Edits to a nanobody against a bacterial SEL1-like repeat protein

Target sequence: MRTSIVVISCVLLSANAALAQDCKDGLAAYATEDYPKAVTIFQPLAAKGDDCAQYQLGEMYMQGKGVPQDKARALELFKKAAAQGNQKAKLMAGFLERK

Starting nanobody, numbered sequentially along the chain: QVQLQESGGGLVQAGGSLRLSCAASGSSISGNIVGWYRQAPGKEREFVAAILNSELIDYADSVKGRFTISRDNAKNTVYLQMNSLKPEDTAVYYCAVFGLLANSPDYWGQGTQVTVSS

Co-folded model of the target and the binder:
């Protein structure tokens, strides 16, 4: 009757690892042009502060891929990623701010 | 694999001009962000200018209005026109290319020395 505690702990760790997606998963969807799937992966990661996802979602808003084009929202996302040291996001924020 | 070769550096009097070139070989860089960076002795490398395309260009505040970045995709080359040079512009200038998945530059040139005498 003590296997239930060990099984619960293993299942929870496995479930958390299996449910946890990362920026690479969103990039894979993006590479196949599955933009709705890419957005569904990037949005929660960006909300949690993942700088790669903030950058990628920002690029998608800038181009209107999987979401309606919104350069103001793209700039917000690029600034959040740049604040974490993402140099590419800093450049993109600079490009958009100079307009 | 991209190799970058800077050229056009040298010694110039304050108020003068130089044109730096960054020629890429191995692969096209026409779809990539390309930046110029510089490093003076004892200082950290700092951003100078970057270009994605003719509409998406940025400059550091310290060079704005004096430097112009451009690219010639047919020659796979990025340029930095530096006008109204000041002694504080003295540094080694590097070009760098951002890979599509990179947060920071993947490829760097060897650098070209720019020395501005007063």
């Amino acid at each position: 009757m003590r296997t239930s505690i060990v099984v619960i702990s293993c299942v929870l760790l496995s479930a958390n690892a299996a449910l946890a997606q990362d920026c690479k998963d969103g990039l894979a969807a993006y590479a196949t042009e599955d933009y709705p799937k890419a957005v569904t992966i990037f949005q929660p990661l960006a909300a949690k502060g993942d700088d790669c996802a903030q950058y990628q979602l920002g690029e998608m808003y800038m181009q209107g891929k999987g979401v309606p084009q919104d350069k103001a929202r793209a700039l917000e996302l690029f600034k959040k990623a740049a604040a974490q040291g993402n140099q590419k996001a800093k450049l993109m924020a600079g490009f958009l701010e100079r307009k | 694999q991209v190799q970058l070769q800077e050229s056009g550096g040298g010694l110039v009097q304050a108020g003068g001009s130089l044109r730096l070139s960054c020629a890429a070989s191995g692969s096209s860089i026409s779809g990539n962000i390309v930046g110029w960076y510089r490093q003076a002795p004892g200082k950290e490398r700092e951003f100078v200018a970057a270009i994605l395309n003719s509409e998406l260009i940025d400059y550091a505040d310290s060079v704005k209005g004096r430097f112009t970045i451009s690219r010639d995709n047919a020659k796979n080359t990025v340029y930095l026109q530096m006008n109204s040079l000041k002694p504080e512009d003295t540094a080694v200038y590097y070009c760098a290319v951002f890979g599509l998945l990179a947060n920071s530059p993947d490829y760097w040139g060897q650098g070209t020395q720019v020395t501005v005498s007063s």

All structures and binding effects described here are computed predictions, not measurements.

The first trial makes N103Q+S104T in the nanobody's CDR3, and predicted binding is about the same. Binder N103 hydrogen-bonds to target D51 and N86, and its backbone pairs with that of target Q87 and K88. The longer glutamine keeps the bonds to N86 and K88 and packs against target C52 and Y55, but gives up D51 and Q87. Threonine, like the serine it replaces, only grazes Q87. Gains and losses appear to cancel, and the starting design is kept.

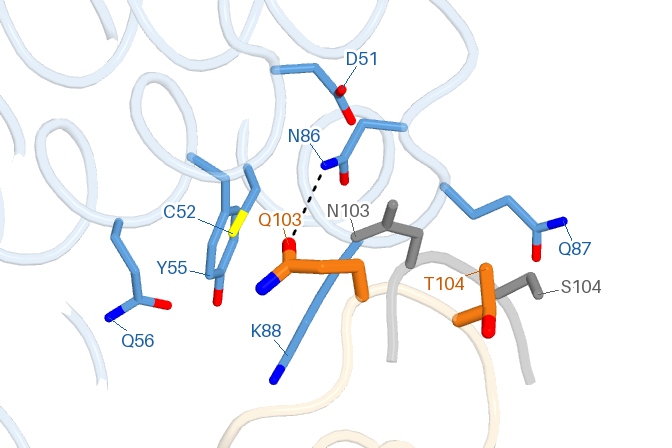
N103Q+S104T near target D51, C52, Y55, N86, Q87 and K88, with old side chains in gray, new ones in orange and target residues in blue. Here and below, any dashes link polar atoms that lie close in one sampled model; the text follows the consensus of the predictions, so the two can differ.

With E55L+L101Y, the modelled interaction is essentially unchanged. In CDR2, the binder's E55 makes a backbone hydrogen bond to target K99, whereas leucine hardly reaches that residue. In CDR3, tyrosine rests against target L27 as leucine did, so the larger ring finds no new partner. Neither edit is carried forward.

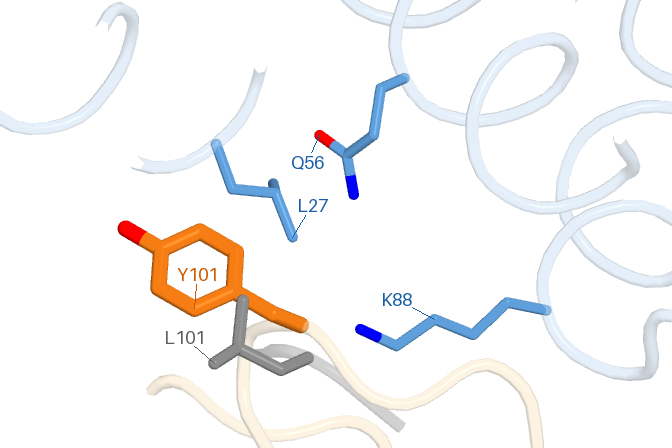
L101Y with target L27, Q56 and K88.

A50I+N103H gives weaker predicted binding, and the variant cannot be placed reliably on the target. Binder A50, in CDR2, lies against target L91 and F95, where a branched isoleucine may be too bulky despite being suitably hydrophobic. Histidine may also fail to reproduce the asparagine's hydrogen bonds to target D51 and N86. The effects cannot be separated, and both edits are dropped.

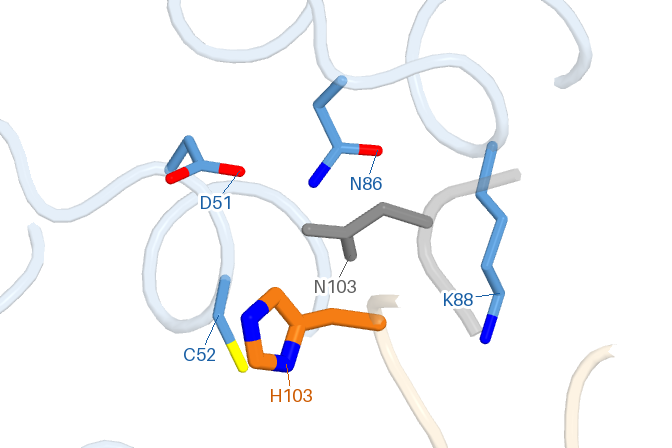
N103H with target D51, C52, N86 and K88.

The next trial, I51P+G99S, also weakens the modelled interaction and leaves the binding geometry uncertain. Binder I51 has only marginal contact with target F95, but proline removes a backbone hydrogen-bond donor and could distort the start of CDR2. Binder G99, in CDR3, bonds to target K88 through its backbone, which serine could in principle do too. The contacts alone do not explain the loss.

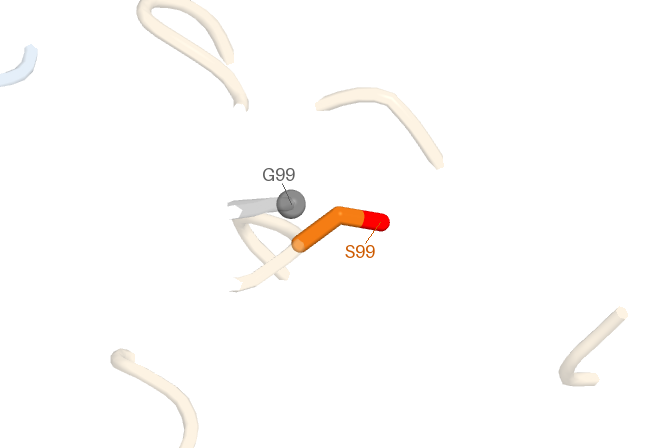
G99S laid onto the earlier design's pose, with no target residue close enough to be drawn.

For A50I+I57V, predicted binding is weaker, again without a dependable model of the complex. Binder I57 in CDR2 sits at the fringe of target F95 and R98, and valine shortens it only a little. Since A50I now appears in two weakened variants, crowding against target L91 and F95 is the more plausible cause. The starting design remains the best design so far.

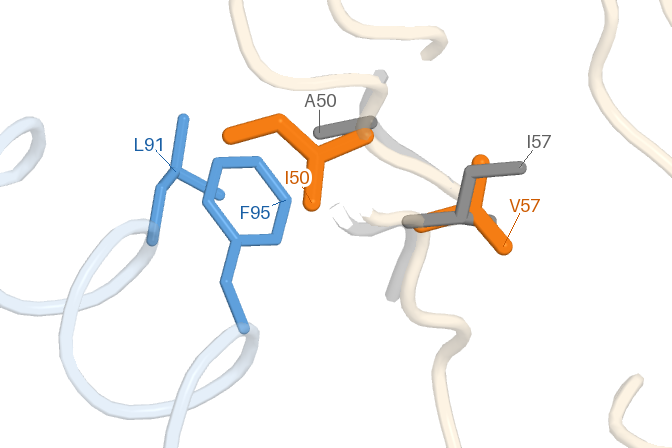
A50I+I57V laid onto the earlier design's pose, with target L91 and F95.

With S54E+N103G, the modelled interaction gets stronger. Position 54 in CDR2 has no consistent contact with the target as either serine or glutamate. Glycine at 103 gives up the asparagine's bonds to target D51 and N86 but keeps the backbone pairing with Q87 and K88. Nearby, binder L100 gains a backbone hydrogen bond to target Q56 and binder L101 reaches target K24, while binder L52 and D58 lose their packing on target F95 and G94, respectively. CDR3 may be settling differently against the target, although neither edit can be credited alone. Both are carried forward.

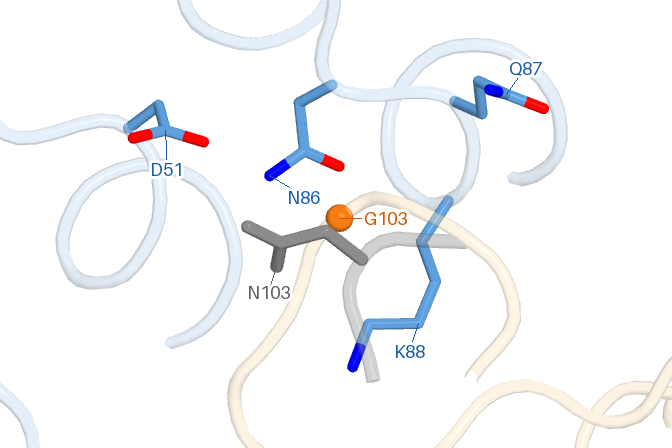
N103G with target D51, N86, Q87 and K88.

Predicted binding is much weaker for A50V+G99D, which has no well-defined position on the target. Valine, like isoleucine, puts a branched side chain where binder A50 meets target L91. Aspartate adds a charge at 99, where the existing bond to target K88 needs only backbone. Crowding at 50 and the cost of shielding that charge from water could both contribute, and the pair is discarded.

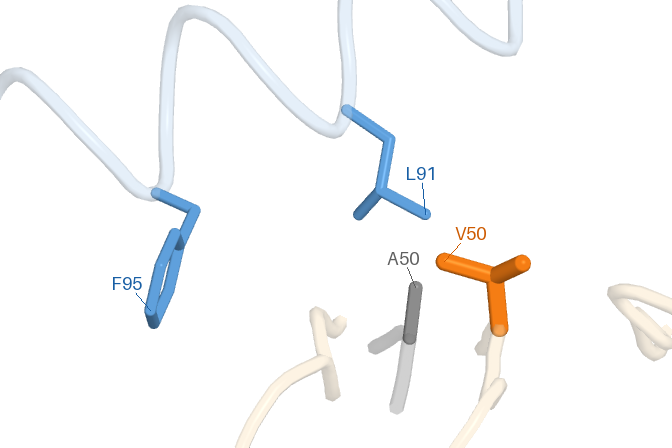
A50V with target L91 and F95.

I33L+F98L makes the modelled interaction weaker. In CDR1, the binder's I33 packs against target K88 and M92, while leucine meets F95 instead. In CDR3, the ring of binder F98 covers target Q87, K88 and L91, but the smaller leucine only brushes the last two. The loop also rearranges, gaining contacts with target Y30 and Y55 and a salt bridge from binder D106 to target K88, while losing its packing on K24 and some backbone bonds to Q87 and K88. The new contacts apparently do not repay what is lost.

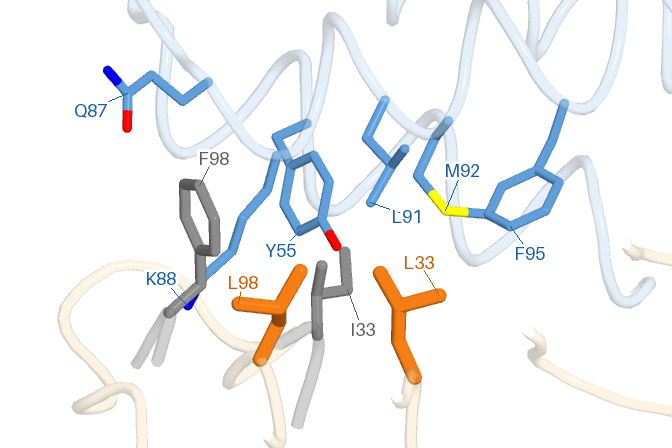
I33L+F98L with target Q87, K88, L91, M92 and F95.

I33G+F98L likewise weakens predicted binding, this time with no reliable placement. Glycine removes the side chain that met target K88 and M92, and leucine again replaces the broad ring over target L91. Together they probably leave too little nonpolar surface against this helix. The best design so far keeps I33 and F98.

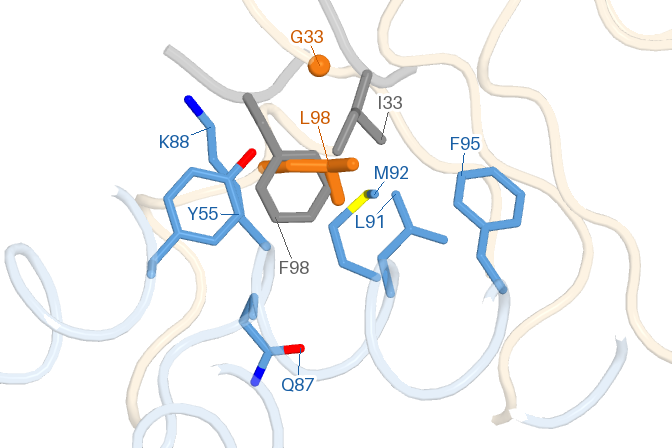
I33G+F98L with target Q87, K88, L91, M92 and F95.

Under D58S+L101D, the modelled interaction gets weaker. Binder D58 in CDR2 packs against target F95 and R98 and forms a salt bridge with the arginine; serine retains only the F95 contact. Binder L101 packs against target K24 and L27, whereas aspartate makes only glancing contact with L27 and K88. Losing a charge pair and putting a charge beside a leucine are both plausible costs, and neither edit is kept.

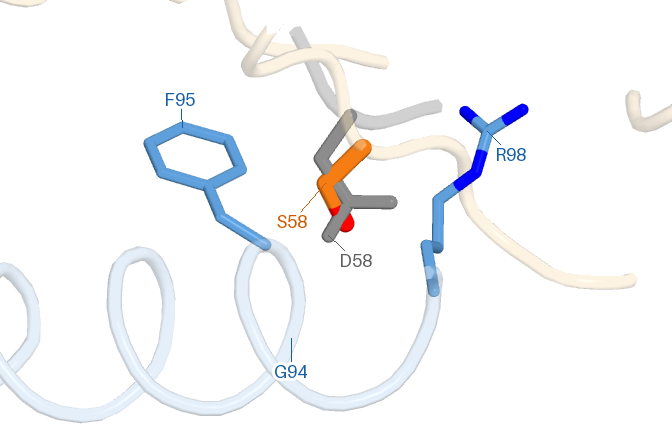
D58S with target G94, F95 and R98.

L56D+G103Y leaves predicted binding about where it was. Aspartate at 56 in CDR2 keeps the leucine's contact with target F95 and adds a salt bridge to target K99. Tyrosine at 103 preserves the backbone pairing, packs against target C52, Y55, N86 and K88, and hydrogen-bonds to Q56. Binder L52 regains target F95, but binder L100 and L101 lose their contacts with target Q56 and K24. There is evidently room for a large side chain at 103, yet the added contacts bring no net gain, and the edits are set aside.

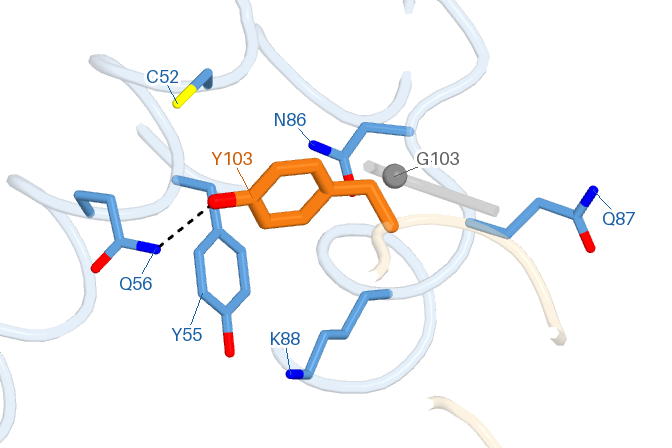
G103Y with target C52, Y55, Q56, N86, Q87 and K88.

For F98E+S104L, the modelled interaction gets much weaker and the geometry of the complex is uncertain. Glutamate replaces the ring lying over target Q87, K88 and L91. It might pair with the lysine, but it offers L91 a poor packing partner. Leucine at 104 also removes the hydroxyl of a serine that now hydrogen-bonds to target Q87. Either change could account for the result.

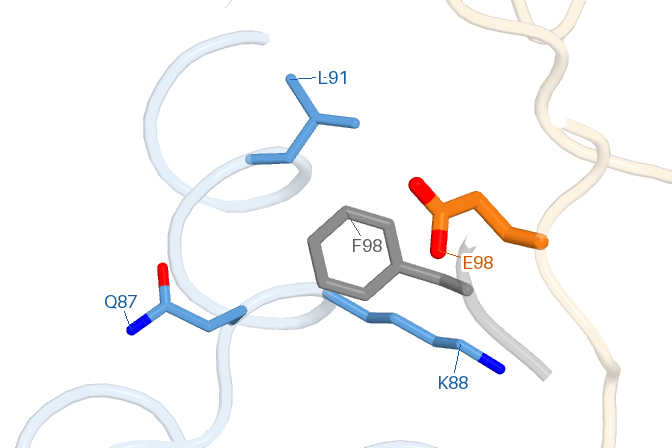
F98E with target Q87, K88 and L91.

With L56V+G99L, predicted binding is much stronger. Valine at 56 keeps target F95 and also meets M62. Leucine at 99 retains the backbone bond to target K88 and shows no packing of its own on the target. Around them, binder L52 and D58 regain target F95 and G94, and binder L100 forms a backbone bond to target Y55. Meanwhile, binder I33, A50 and F98 lose contact with target K88, L91 and Q87, respectively. A nonpolar side chain at 99 may support the shape of CDR3 in a way that serine and aspartate do not, but no variant isolates that effect. This becomes the best design so far.

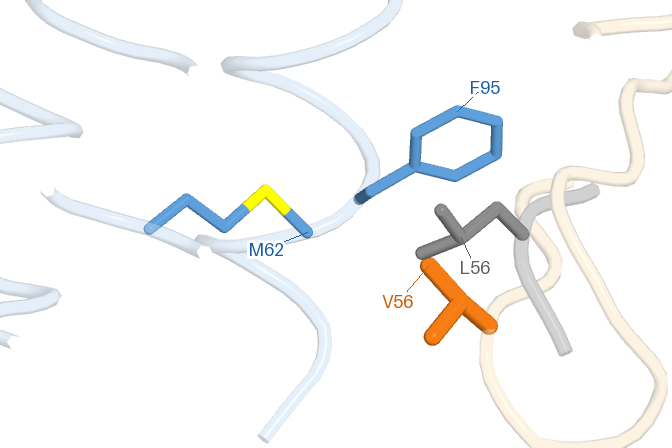
L56V with target M62 and F95.

I33Q+S104V greatly weakens the modelled interaction. Binder I33 now packs against target L91, M92 and F95, a hydrophobic patch; the polar glutamine meets K88 and L91 instead. Binder S104 now makes a backbone bond to target K88, while valine only skims G85 and Q87. The whole nanobody shifts, so that its Y37 and F98 meet target Q87 and its V56 meets L91. Framework F47 leaves target L91, and binder A50 and L52 leave F95. The loss probably reflects this retreat from the hydrophobic patch, and the edits are dropped.

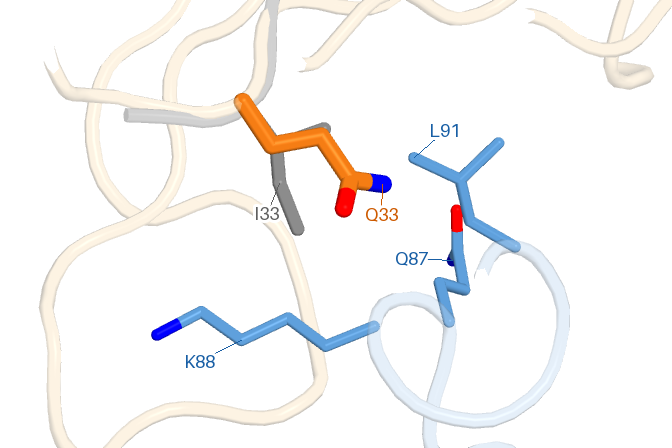
I33Q with target Q87, K88 and L91, the old binder laid onto the new pose.

Predicted binding is far weaker with L100M+A102F, and no trustworthy arrangement emerges. In CDR3, binder L100 bonds through its backbone to target Y55. Binder A102 fits against target L27 and Y55 and makes a backbone bond to Q56. A phenyl ring in place of that methyl group could push the loop away and break both bonds, though the methionine may also contribute. L100 and A102 are retained.

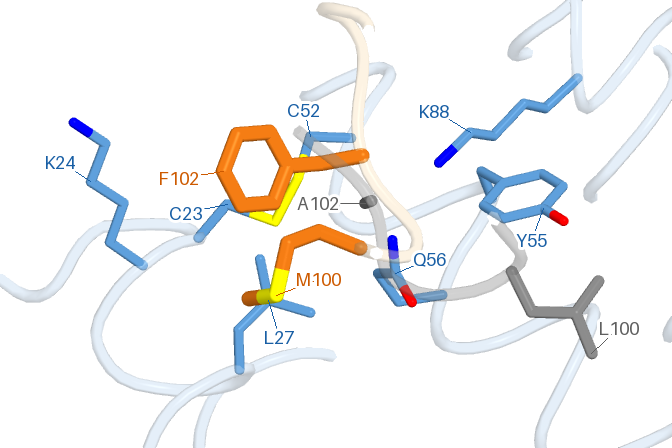
L100M+A102F with target K24, L27, C52, Y55, Q56 and K88.

I33Y+D58L makes the modelled interaction much weaker, with no dependable placement. Tyrosine is larger and flatter than the isoleucine fitted against target L91, M92 and F95. Leucine at 58 could still pack near target G94 and F95, but it lacks the aspartate's negative charge beside target R98. A poor fit of shape and a poor match of charge are both possible, and the pair is not kept.

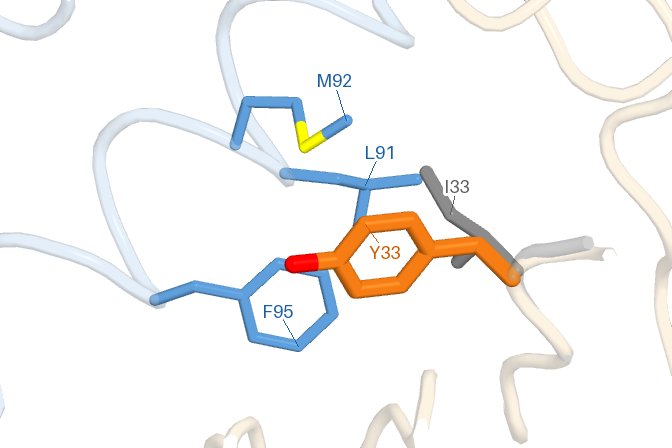
I33Y laid onto the earlier design's pose, with target L91, M92 and F95.

A50S+G103N gives stronger predicted binding. Serine at 50 packs against target F95 as alanine did, which fits a preference for a small side chain over valine or isoleucine. Asparagine returns to 103 but makes only light contact with target L27, C52 and K88, without its original hydrogen bonds. These small contact changes do not explain the gain. Both edits enter the best design so far.

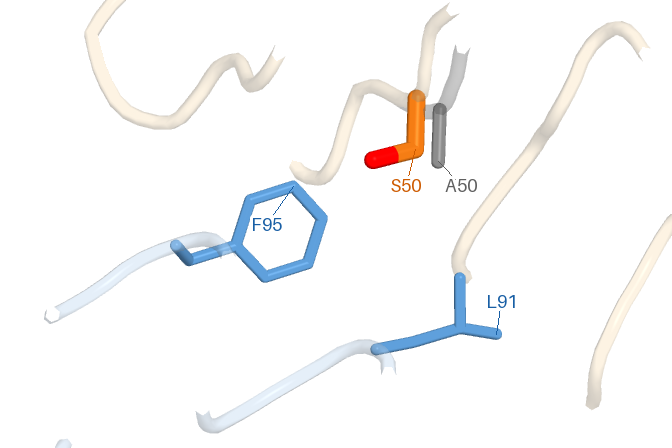
A50S with target L91 and F95.

With I33L+D58K, the modelled interaction gets much weaker and the nanobody cannot be positioned with confidence. Leucine moves the branch point of the side chain that fits target L91, M92 and F95. Binder D58 now forms a salt bridge with target K99, and lysine would turn that attraction into repulsion, with target R98 also nearby. Neither edit is adopted.

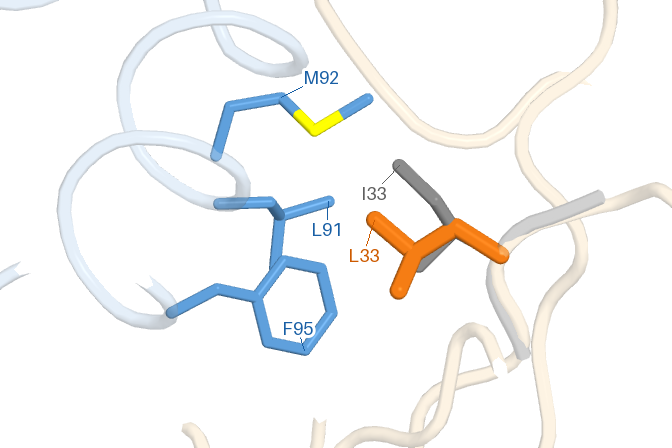
I33L laid onto the earlier design's pose, with target L91, M92 and F95.

For L101F+S104L, predicted binding is much weaker, and the complex is again poorly defined. Binder L101 packs against target L27 and Y30, and both it and binder S104 make backbone bonds to target K88. Larger side chains could displace this stretch of CDR3. Tyrosine at 101 was tolerated in the starting design, whereas leucine or valine at 104 has always accompanied a large loss. This points tentatively to 104, although the loop's contacts have changed since the tyrosine trial.

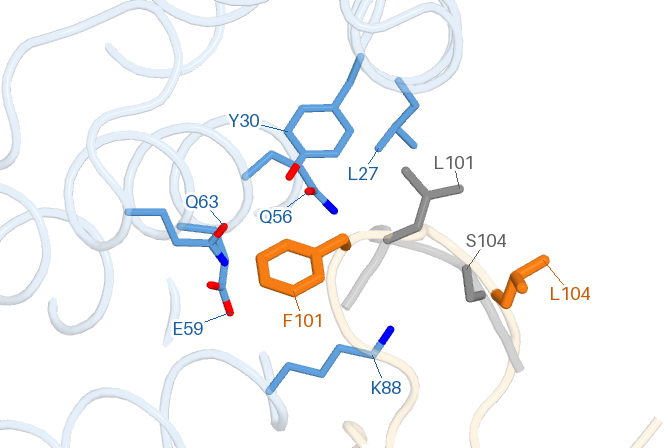
L101F+S104L with target L27, Y30, Q56, E59, Q63 and K88.

The best design overall carries A50S+S54E+L56V+G99L, with position 103 back at its original asparagine. Its predicted binding is much stronger than that of the starting nanobody, and its interface is modelled with confidence.

Final sequence: QVQLQESGGGLVQAGGSLRLSCAASGSSISGNIVGWYRQAPGKEREFVASILNEEVIDYADSVKGRFTISRDNAKNTVYLQMNSLKPEDTAVYYCAVFLLLANSPDYWGQGTQVTVSS

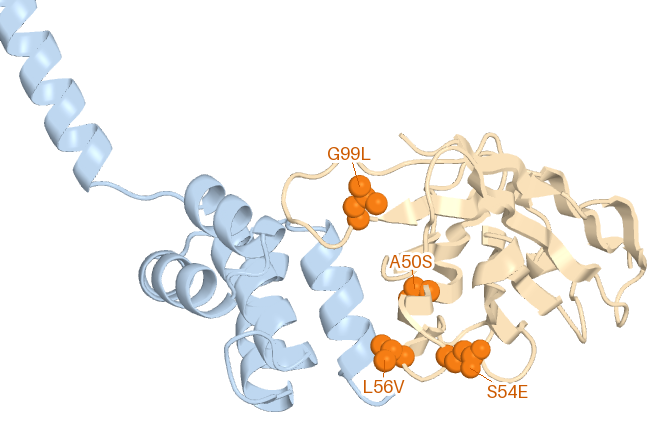
The final complex, with the target in pale blue, the binder in pale orange and side chains that differ from the start as orange spheres.

The predictions favor a binder that covers the target's hydrophobic patch of L91, M92 and F95 with closely fitting side chains. Binder I33 touches the whole patch, F47 and F98 cover L91, and S50, L52 and V56 gather around F95. Isoleucine at 33, an aromatic ring at 98 and a small residue at 50 are preferred. Acidic residues suit the basic edges, with binder D58 pairing with target K99 and binder D106 with target K88. CDR3 supplies backbone hydrogen bonds, from L99, L101 and S104 to target K88, from L100 to target Y55 and from A102 to target Q56, while L101 and A102 also pack around target L27. Position 103 accepts a range of sizes.

Because every trial paired two edits, what to avoid is inferred from combinations. The predictions disfavor replacing binder I33 or F98, branched side chains at 50, proline at 51, removing or reversing the charge at 58, serine or aspartate at 99, aspartate at 101, a large ring at 102, and leucine or valine at 104.